Researcher: A phenylalanine sits on a strand in the middle of this site on proteasome assembly chaperone 3, from Chalcidoidea. The binder is an antibody Fv, numbered sequentially along its heavy chain (HC) and light chain (LC).

Target: MLSKSCAVIINDNHTDIVVNVYSNRVFLVLSQYKKLGSLVTVAKESVLREFNSDVYSTKVIFGKDEPEIHAASRYIAGELNFDKPLLVSICLKDFQVETLRAVVKAVKKIKPS

Starting design: VH: QVQLVQSGAEVKKPGSSVKVSCKASGGSISDSVISWVRQAPGQGLEWMGWILPIIGLTNYAQKFQGRVIITADESSNTAYMELNSLKSEDTAVYYCAKPQEIRNPYTGYSSEIGLAIWGQGTMVTVSS VL: DIVLTQTPLSLPVSLGDQASISCRSSQSLLDSSGNSYLHWYLQKPGQSPKLLIYKVSNRLSGVPDRFSGSGSGTDFTLKISRVEAEDLGVYFCSQDGLDGIPTFGAGTKLELK

Folding the sequences together gives this model.
């Protein structure tokens, strides 16, 4: 397991970010104020990849099951494009596009190349 | 359909430990939270903790922190709950349980909700 | 911890009666989408608990339509429109979505007069 972490401020909120790379998946933690929030699995379906379109399936294992969490998880997966399935622990105070872009930017800085 | 089958009843002395197994068939335990819940005779249900086997993530109820160890072996599709330093108050039926995947028909999103699938229970009796 | 309080603790009935069981949460179980993470279980003597209703009002497959759930936020009700012998046992409410720690009500015993 490879593990990288950082802490950043996003819209005045302390945000802890952890990327743990396992042999079979990436575990991504996005935590504001040391809370875990919802745990979501994200897998690429790619049914329409010949049409240059990726389809993701998401499943909330525990925590809030809100459409915003599914949408945020899909956006993050698409922007980060890990070569392994994603498991994300997501606890953000909001899911605005600016917040999600800042999160992706921070993760990219610590993501192994 | 997923089924959970637990190990058999046990009689233990105070101060000893017990380890209960929970084997799944008809589906993998890897991407699902497996919970352990106990019930003392004539009493209600008490959550002890859960494990997410795919990464070994555990969460324990505060009451059992330091005494309970929940593990999983993906190769045998089996979860385990070990309770140490047993007391007579630990006499109970111990259940493993897991949620069922529920898909929202309006959004198409899915989640695992509730404890839909239960093992048959394992009676643990602690007496001198 | 979120405490769930059930009333009554014992509910004697005659077959064919309507039964009504209350569950109150110490904290709101409502998410931003209007869902409440409150579930109902039945445990018959000598058996494991069985999930009947999830997220307030959604019957699990195979659960008769004489069972209905209602409520939101902190106050929830399970109703049985016409009690049958197979409905006797202990009913539990439970929550499991807001903080990753499930809790259970103390139970309501539905029994013959």

How do they meet?

Modeller: The structures are computed, so every effect on binding is a prediction, not a measurement. HC Trp50 rests on that phenylalanine, target Phe62, and CDR-H3 makes backbone hydrogen bonds with target Val60. CDR-L1 faces the target's acidic Asp65 and Glu66.

Researcher: Is HC D31E+S111T an improvement over the starting design?

Modeller: No, it is predicted to be on par. HC Glu31 gains a salt bridge to target Arg25, while HC Thr111 trades serine's hydrogen bond to target Asp65 for one to the Val60 backbone. The starting design remains the running best.

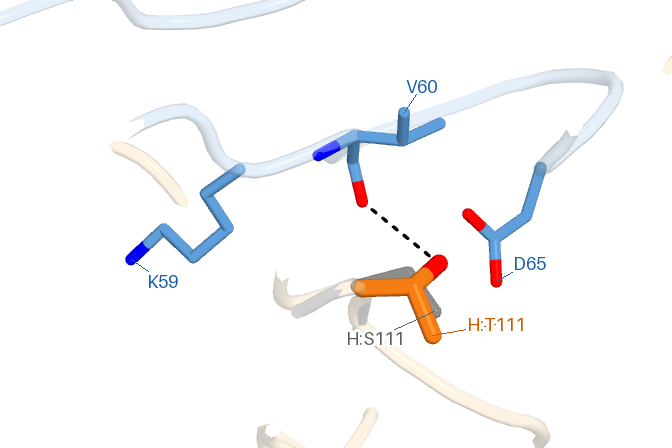
HC S111T near target Lys59, Val60 and Asp65, with the old side chain gray, the new one orange and target residues blue. These views use one predicted model apiece and draw its polar contacts as dashes; a bond that most other predictions lack is treated as absent in the text.

Researcher: Consider HC Y109V with LC Y37R. Does this raise, lower or preserve binding?

Modeller: It lowers predicted binding. HC Tyr109 lies against Pro67, His70 and Arg74 on a target helix, where valine reaches only His70. LC Arg37 loses tyrosine's hydrogen bond to the target Asp65 backbone. Either mutation could be responsible.

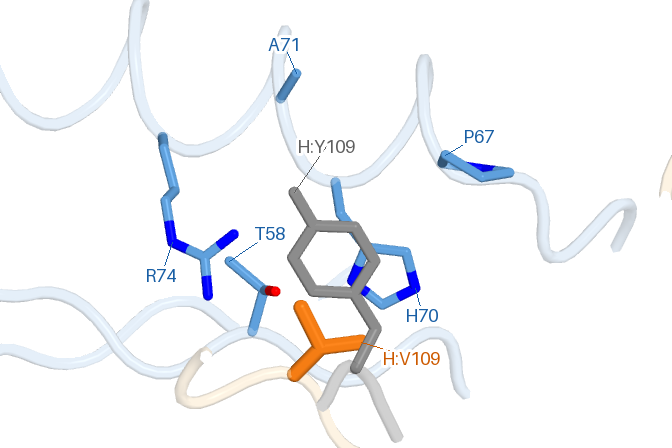
HC Y109V near target Pro67, His70 and Arg74.

Researcher: After HC V33N+L52S, does the antibody bind more or less avidly?

Modeller: Far less avidly, the prediction suggests. HC Val33 and Leu52 both touch target Ile61, and polar replacements probably suit that greasy surface poorly. The candidate has no reliable modelled placement, so its contacts are unknown.

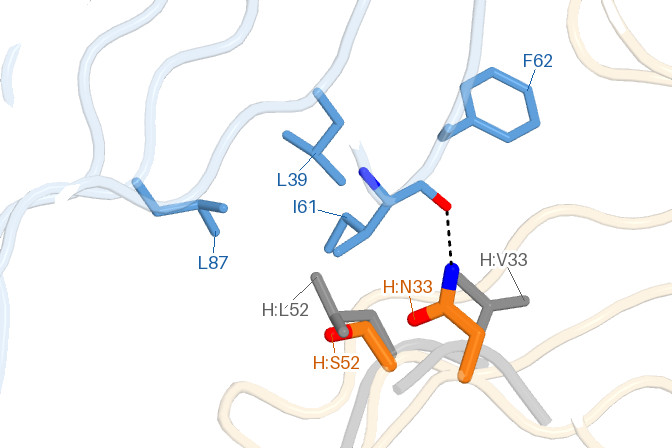
HC V33N+L52S near target Ile61, Phe62 and Leu87.

Researcher: Compared with the running best, does LC P102V improve binding?

Modeller: Yes, predicted binding improves. The CDR-L3 proline has no lasting contact, whereas valine meets target Phe62, plausibly burying more of the ring. HC Trp50 also gains target Leu36 and Leu39. This becomes the running best.

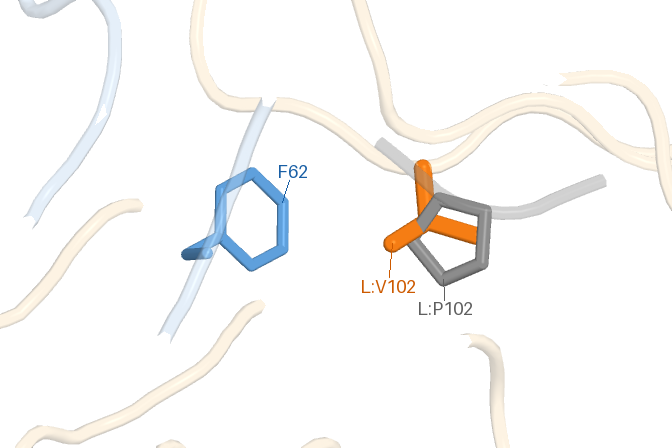
LC P102V beside target Phe62.

Researcher: Describe how HC V33W+E112M binds.

Modeller: Much more weakly than the running best, as modelled. HC Met112 keeps its backbone bond to target Val60 but loses the salt bridge to Lys59. HC Trp33 touches target Phe62, as valine does, and adds a hydrogen bond to the Ile61 backbone, though its bulk may strain the fit.

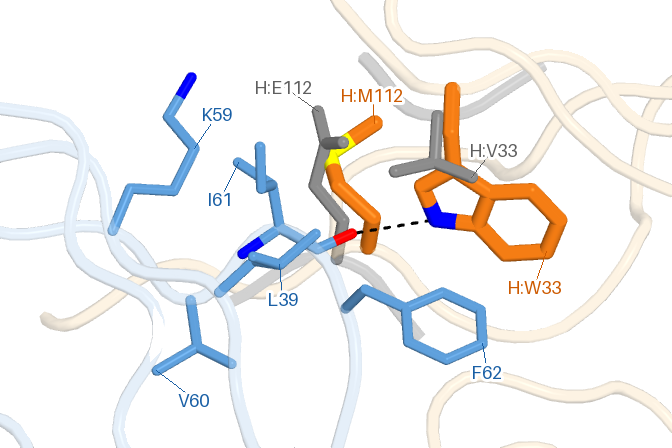
HC V33W+E112M near target Lys59, Val60, Ile61 and Phe62.

Researcher: Imagine a version differing from the running best only by LC D31K+S32T. How would its affinity compare?

Modeller: Lower affinity is expected. LC Lys31 removes a like charge beside target Glu66 but forms no salt bridge, and it lies against the positive target Lys64. LC Thr32 loses serine's hydrogen bonds to target Glu66 and Glu68, which may outweigh any relief.

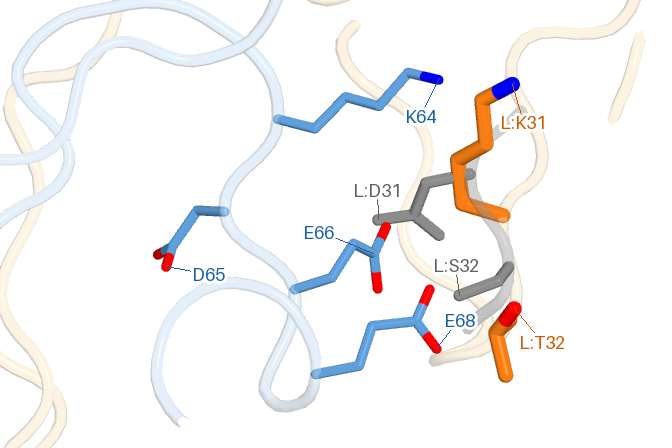
LC D31K+S32T near target Lys64, Glu66 and Glu68.

Researcher: Is HC S111H with LC G97S an improvement?

Modeller: No, it is computed to be level. HC His111 still touches target Val60 and Asp65, with its hydrogen bond going to the Gly63 backbone instead of Asp65. LC Ser97, like the glycine, only grazes the target.

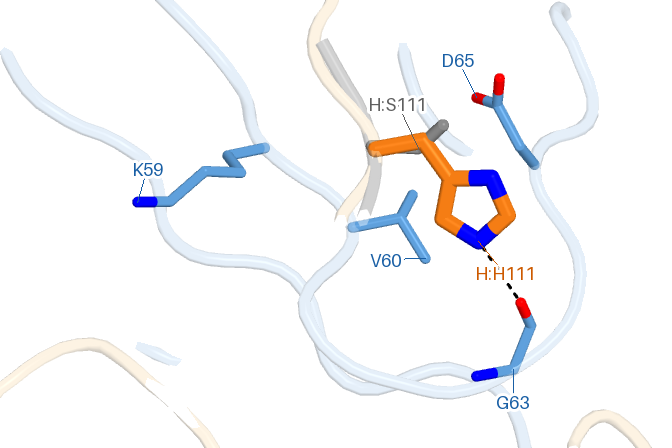
HC S111H near target Val60, Gly63 and Asp65.

Researcher: Consider HC I55F. Does it raise, lower or preserve binding?

Modeller: It lowers it in the prediction. This CDR-H2 isoleucine nestles against target Tyr22, Arg25, Phe27 and Leu87. Phenylalanine keeps them all and adds Val26, so the contacts don't explain the decline. A flat ring may simply fit less well.

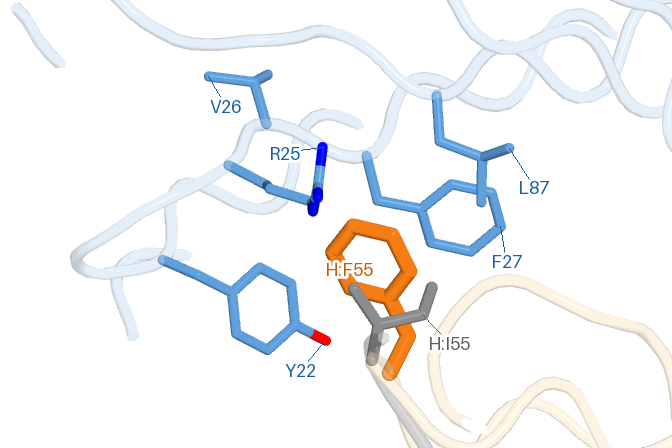
HC I55F near target Tyr22, Arg25, Val26, Phe27 and Leu87.

Researcher: After LC D31Y+G100V, is binding more or less avid?

Modeller: More avid, according to the model. LC Tyr31 removes the like charge near target Glu66, still lies along it and Lys64, and adds a hydrogen bond to Glu68. LC Val100 presses on target Leu36 and Phe62, where glycine offers almost nothing. Both may help, and the pair joins the running best.

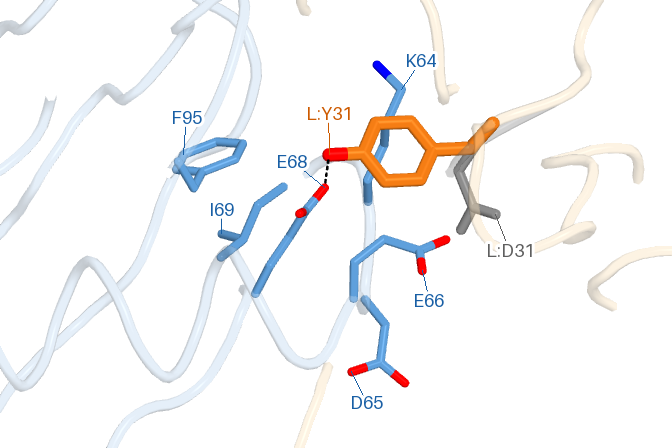
LC D31Y near target Lys64, Glu66 and Glu68.

Researcher: Does HC Y109L with LC N35R improve on the running best?

Modeller: No, predicted binding is on a par. HC Leu109 keeps target Pro67 and His70 but loses Arg74. LC Arg35 turns a hydrogen bond with target Glu66 into a salt bridge. These may cancel, or both may matter little.

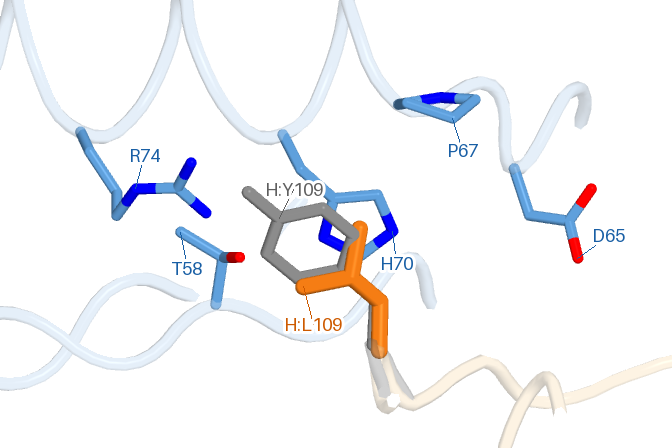
HC Y109L near target Pro67, His70 and Arg74.

Researcher: Describe how LC S33T+D99F binds.

Modeller: More tightly, by prediction. LC Phe99 gives up aspartate's hydrogen bond to the target Leu36 backbone but spreads across Tyr33, Lys35 and Cys91, a surface that seems to suit a ring. LC Thr33 keeps the hydrogen bond to target Glu66 and adds packing there. Their shares can't be separated, and both carry forward.

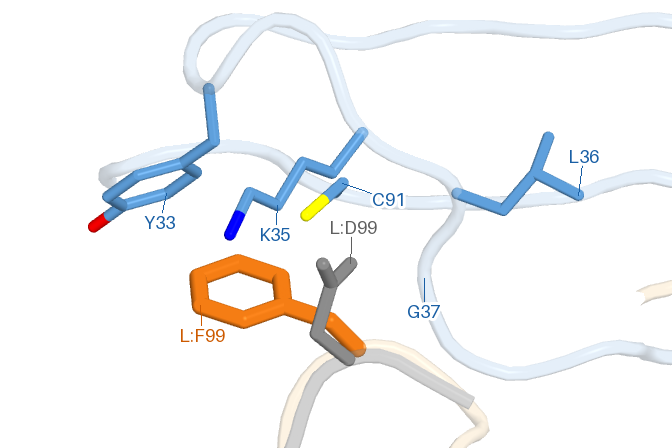
LC D99F near target Tyr33, Lys35 and Cys91.

Researcher: Imagine the running best with HC S111R and LC T33N. How would affinity compare?

Modeller: Expected affinity is far lower. LC Asn33 loses the hydrogen bond to target Glu66. HC Arg111 bonds to the target Gly63 backbone instead of Asp65, but histidine does so too in a neutral candidate, so that swap alone is an unlikely cause. Arginine's length or charge may contribute.

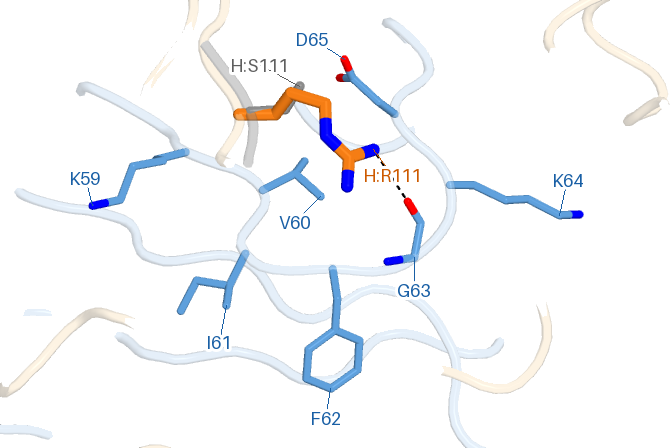
HC S111R near target Val60, Gly63 and Asp65.

Researcher: Is HC Y109S+E112M an improvement?

Modeller: No, it is predicted to be about even. HC Ser109 lets go of the target helix. HC Met112 touches target Lys59 and Ile61 but loses the salt bridge and the Val60 backbone bond. The contacts don't explain this tolerance, but it hints that LC Y37R and HC V33W drive the earlier declines, although the backgrounds differ.

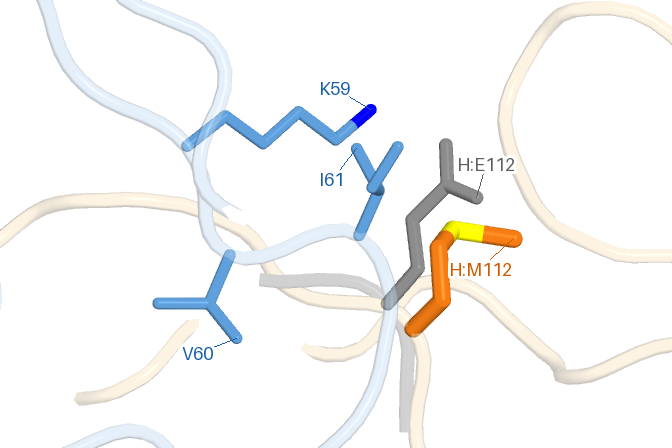
HC E112M near target Lys59, Val60 and Ile61.

Researcher: Consider HC I55V with LC F99N. Does it raise, lower or preserve binding?

Modeller: It lowers computed binding. The shorter HC Val55 no longer reaches target Arg25. LC Asn99 exchanges the ring's broad contact for a hydrogen bond to target Lys35. Both shed nonpolar packing, a likely cause.

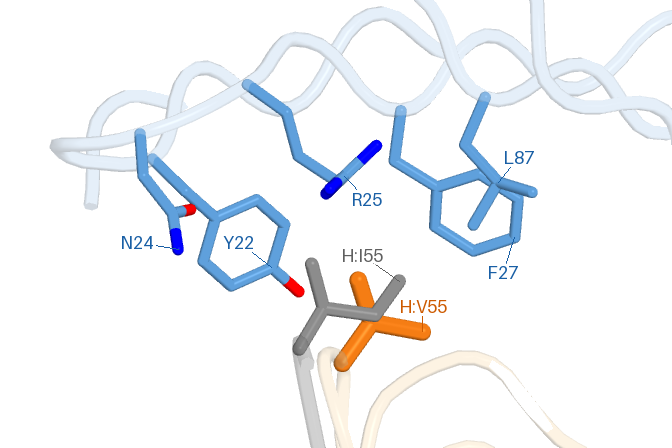
HC I55V near target Tyr22, Arg25, Phe27 and Leu87.

Researcher: After LC Y31H+D96N, is binding more or less avid?

Modeller: Less avid, the model indicates. LC His31 hydrogen-bonds to target Lys64 but loses tyrosine's contacts with Glu66 and Glu68. LC Asn96 touches target Phe62 just as aspartate does, so suspicion falls on the histidine, without proof.

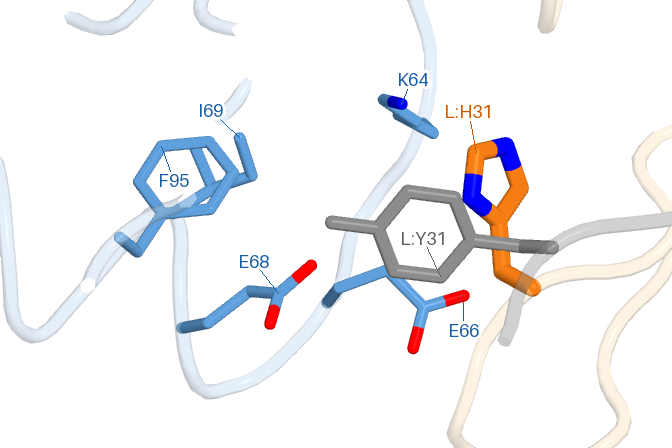
LC Y31H near target Lys64, Glu66 and Glu68.

Researcher: Which design is best overall?

Modeller: The one carrying LC D31Y+S33T+D99F+G100V+P102V, with HC unchanged. It is predicted to bind far better than the start, with a confidently modelled interface.

Final design: VH: QVQLVQSGAEVKKPGSSVKVSCKASGGSISDSVISWVRQAPGQGLEWMGWILPIIGLTNYAQKFQGRVIITADESSNTAYMELNSLKSEDTAVYYCAKPQEIRNPYTGYSSEIGLAIWGQGTMVTVSS VL: DIVLTQTPLSLPVSLGDQASISCRSSQSLLYSTGNSYLHWYLQKPGQSPKLLIYKVSNRLSGVPDRFSGSGSGTDFTLKISRVEAEDLGVYFCSQDGLFVIVTFGAGTKLELK

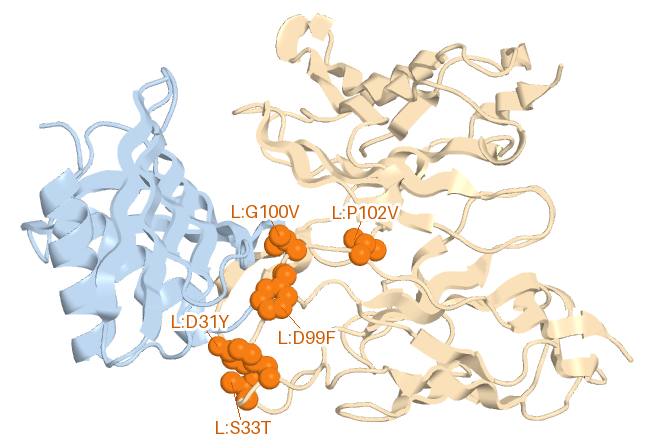
The final complex, with the target pale blue, the binder pale orange and the changed side chains as orange spheres.

Researcher: What does this target want from a binder?

Modeller: The predictions favor nonpolar cover around target Ile61 and Phe62, from HC Val33, Trp50 and Leu52 and LC Val100 and Val102. They favor isoleucine at HC 55 against target Phe27, and a ring at LC 99 against target Tyr33 and Cys91. Along target Lys64 to Glu68, they favor neutral hydrogen-bonding side chains such as LC Tyr31, Thr33 and Tyr37. HC 109 and 112 look more forgiving, and HC 111 appears to accept threonine or histidine.

They disfavor phenylalanine at HC 55 and, on evidence from paired mutations, polar residues at HC 33 and 52 or LC 99, and tryptophan at HC 33. Positive charge near the target's acidic loop is no shortcut, since no candidate adding lysine or arginine there improves predicted binding.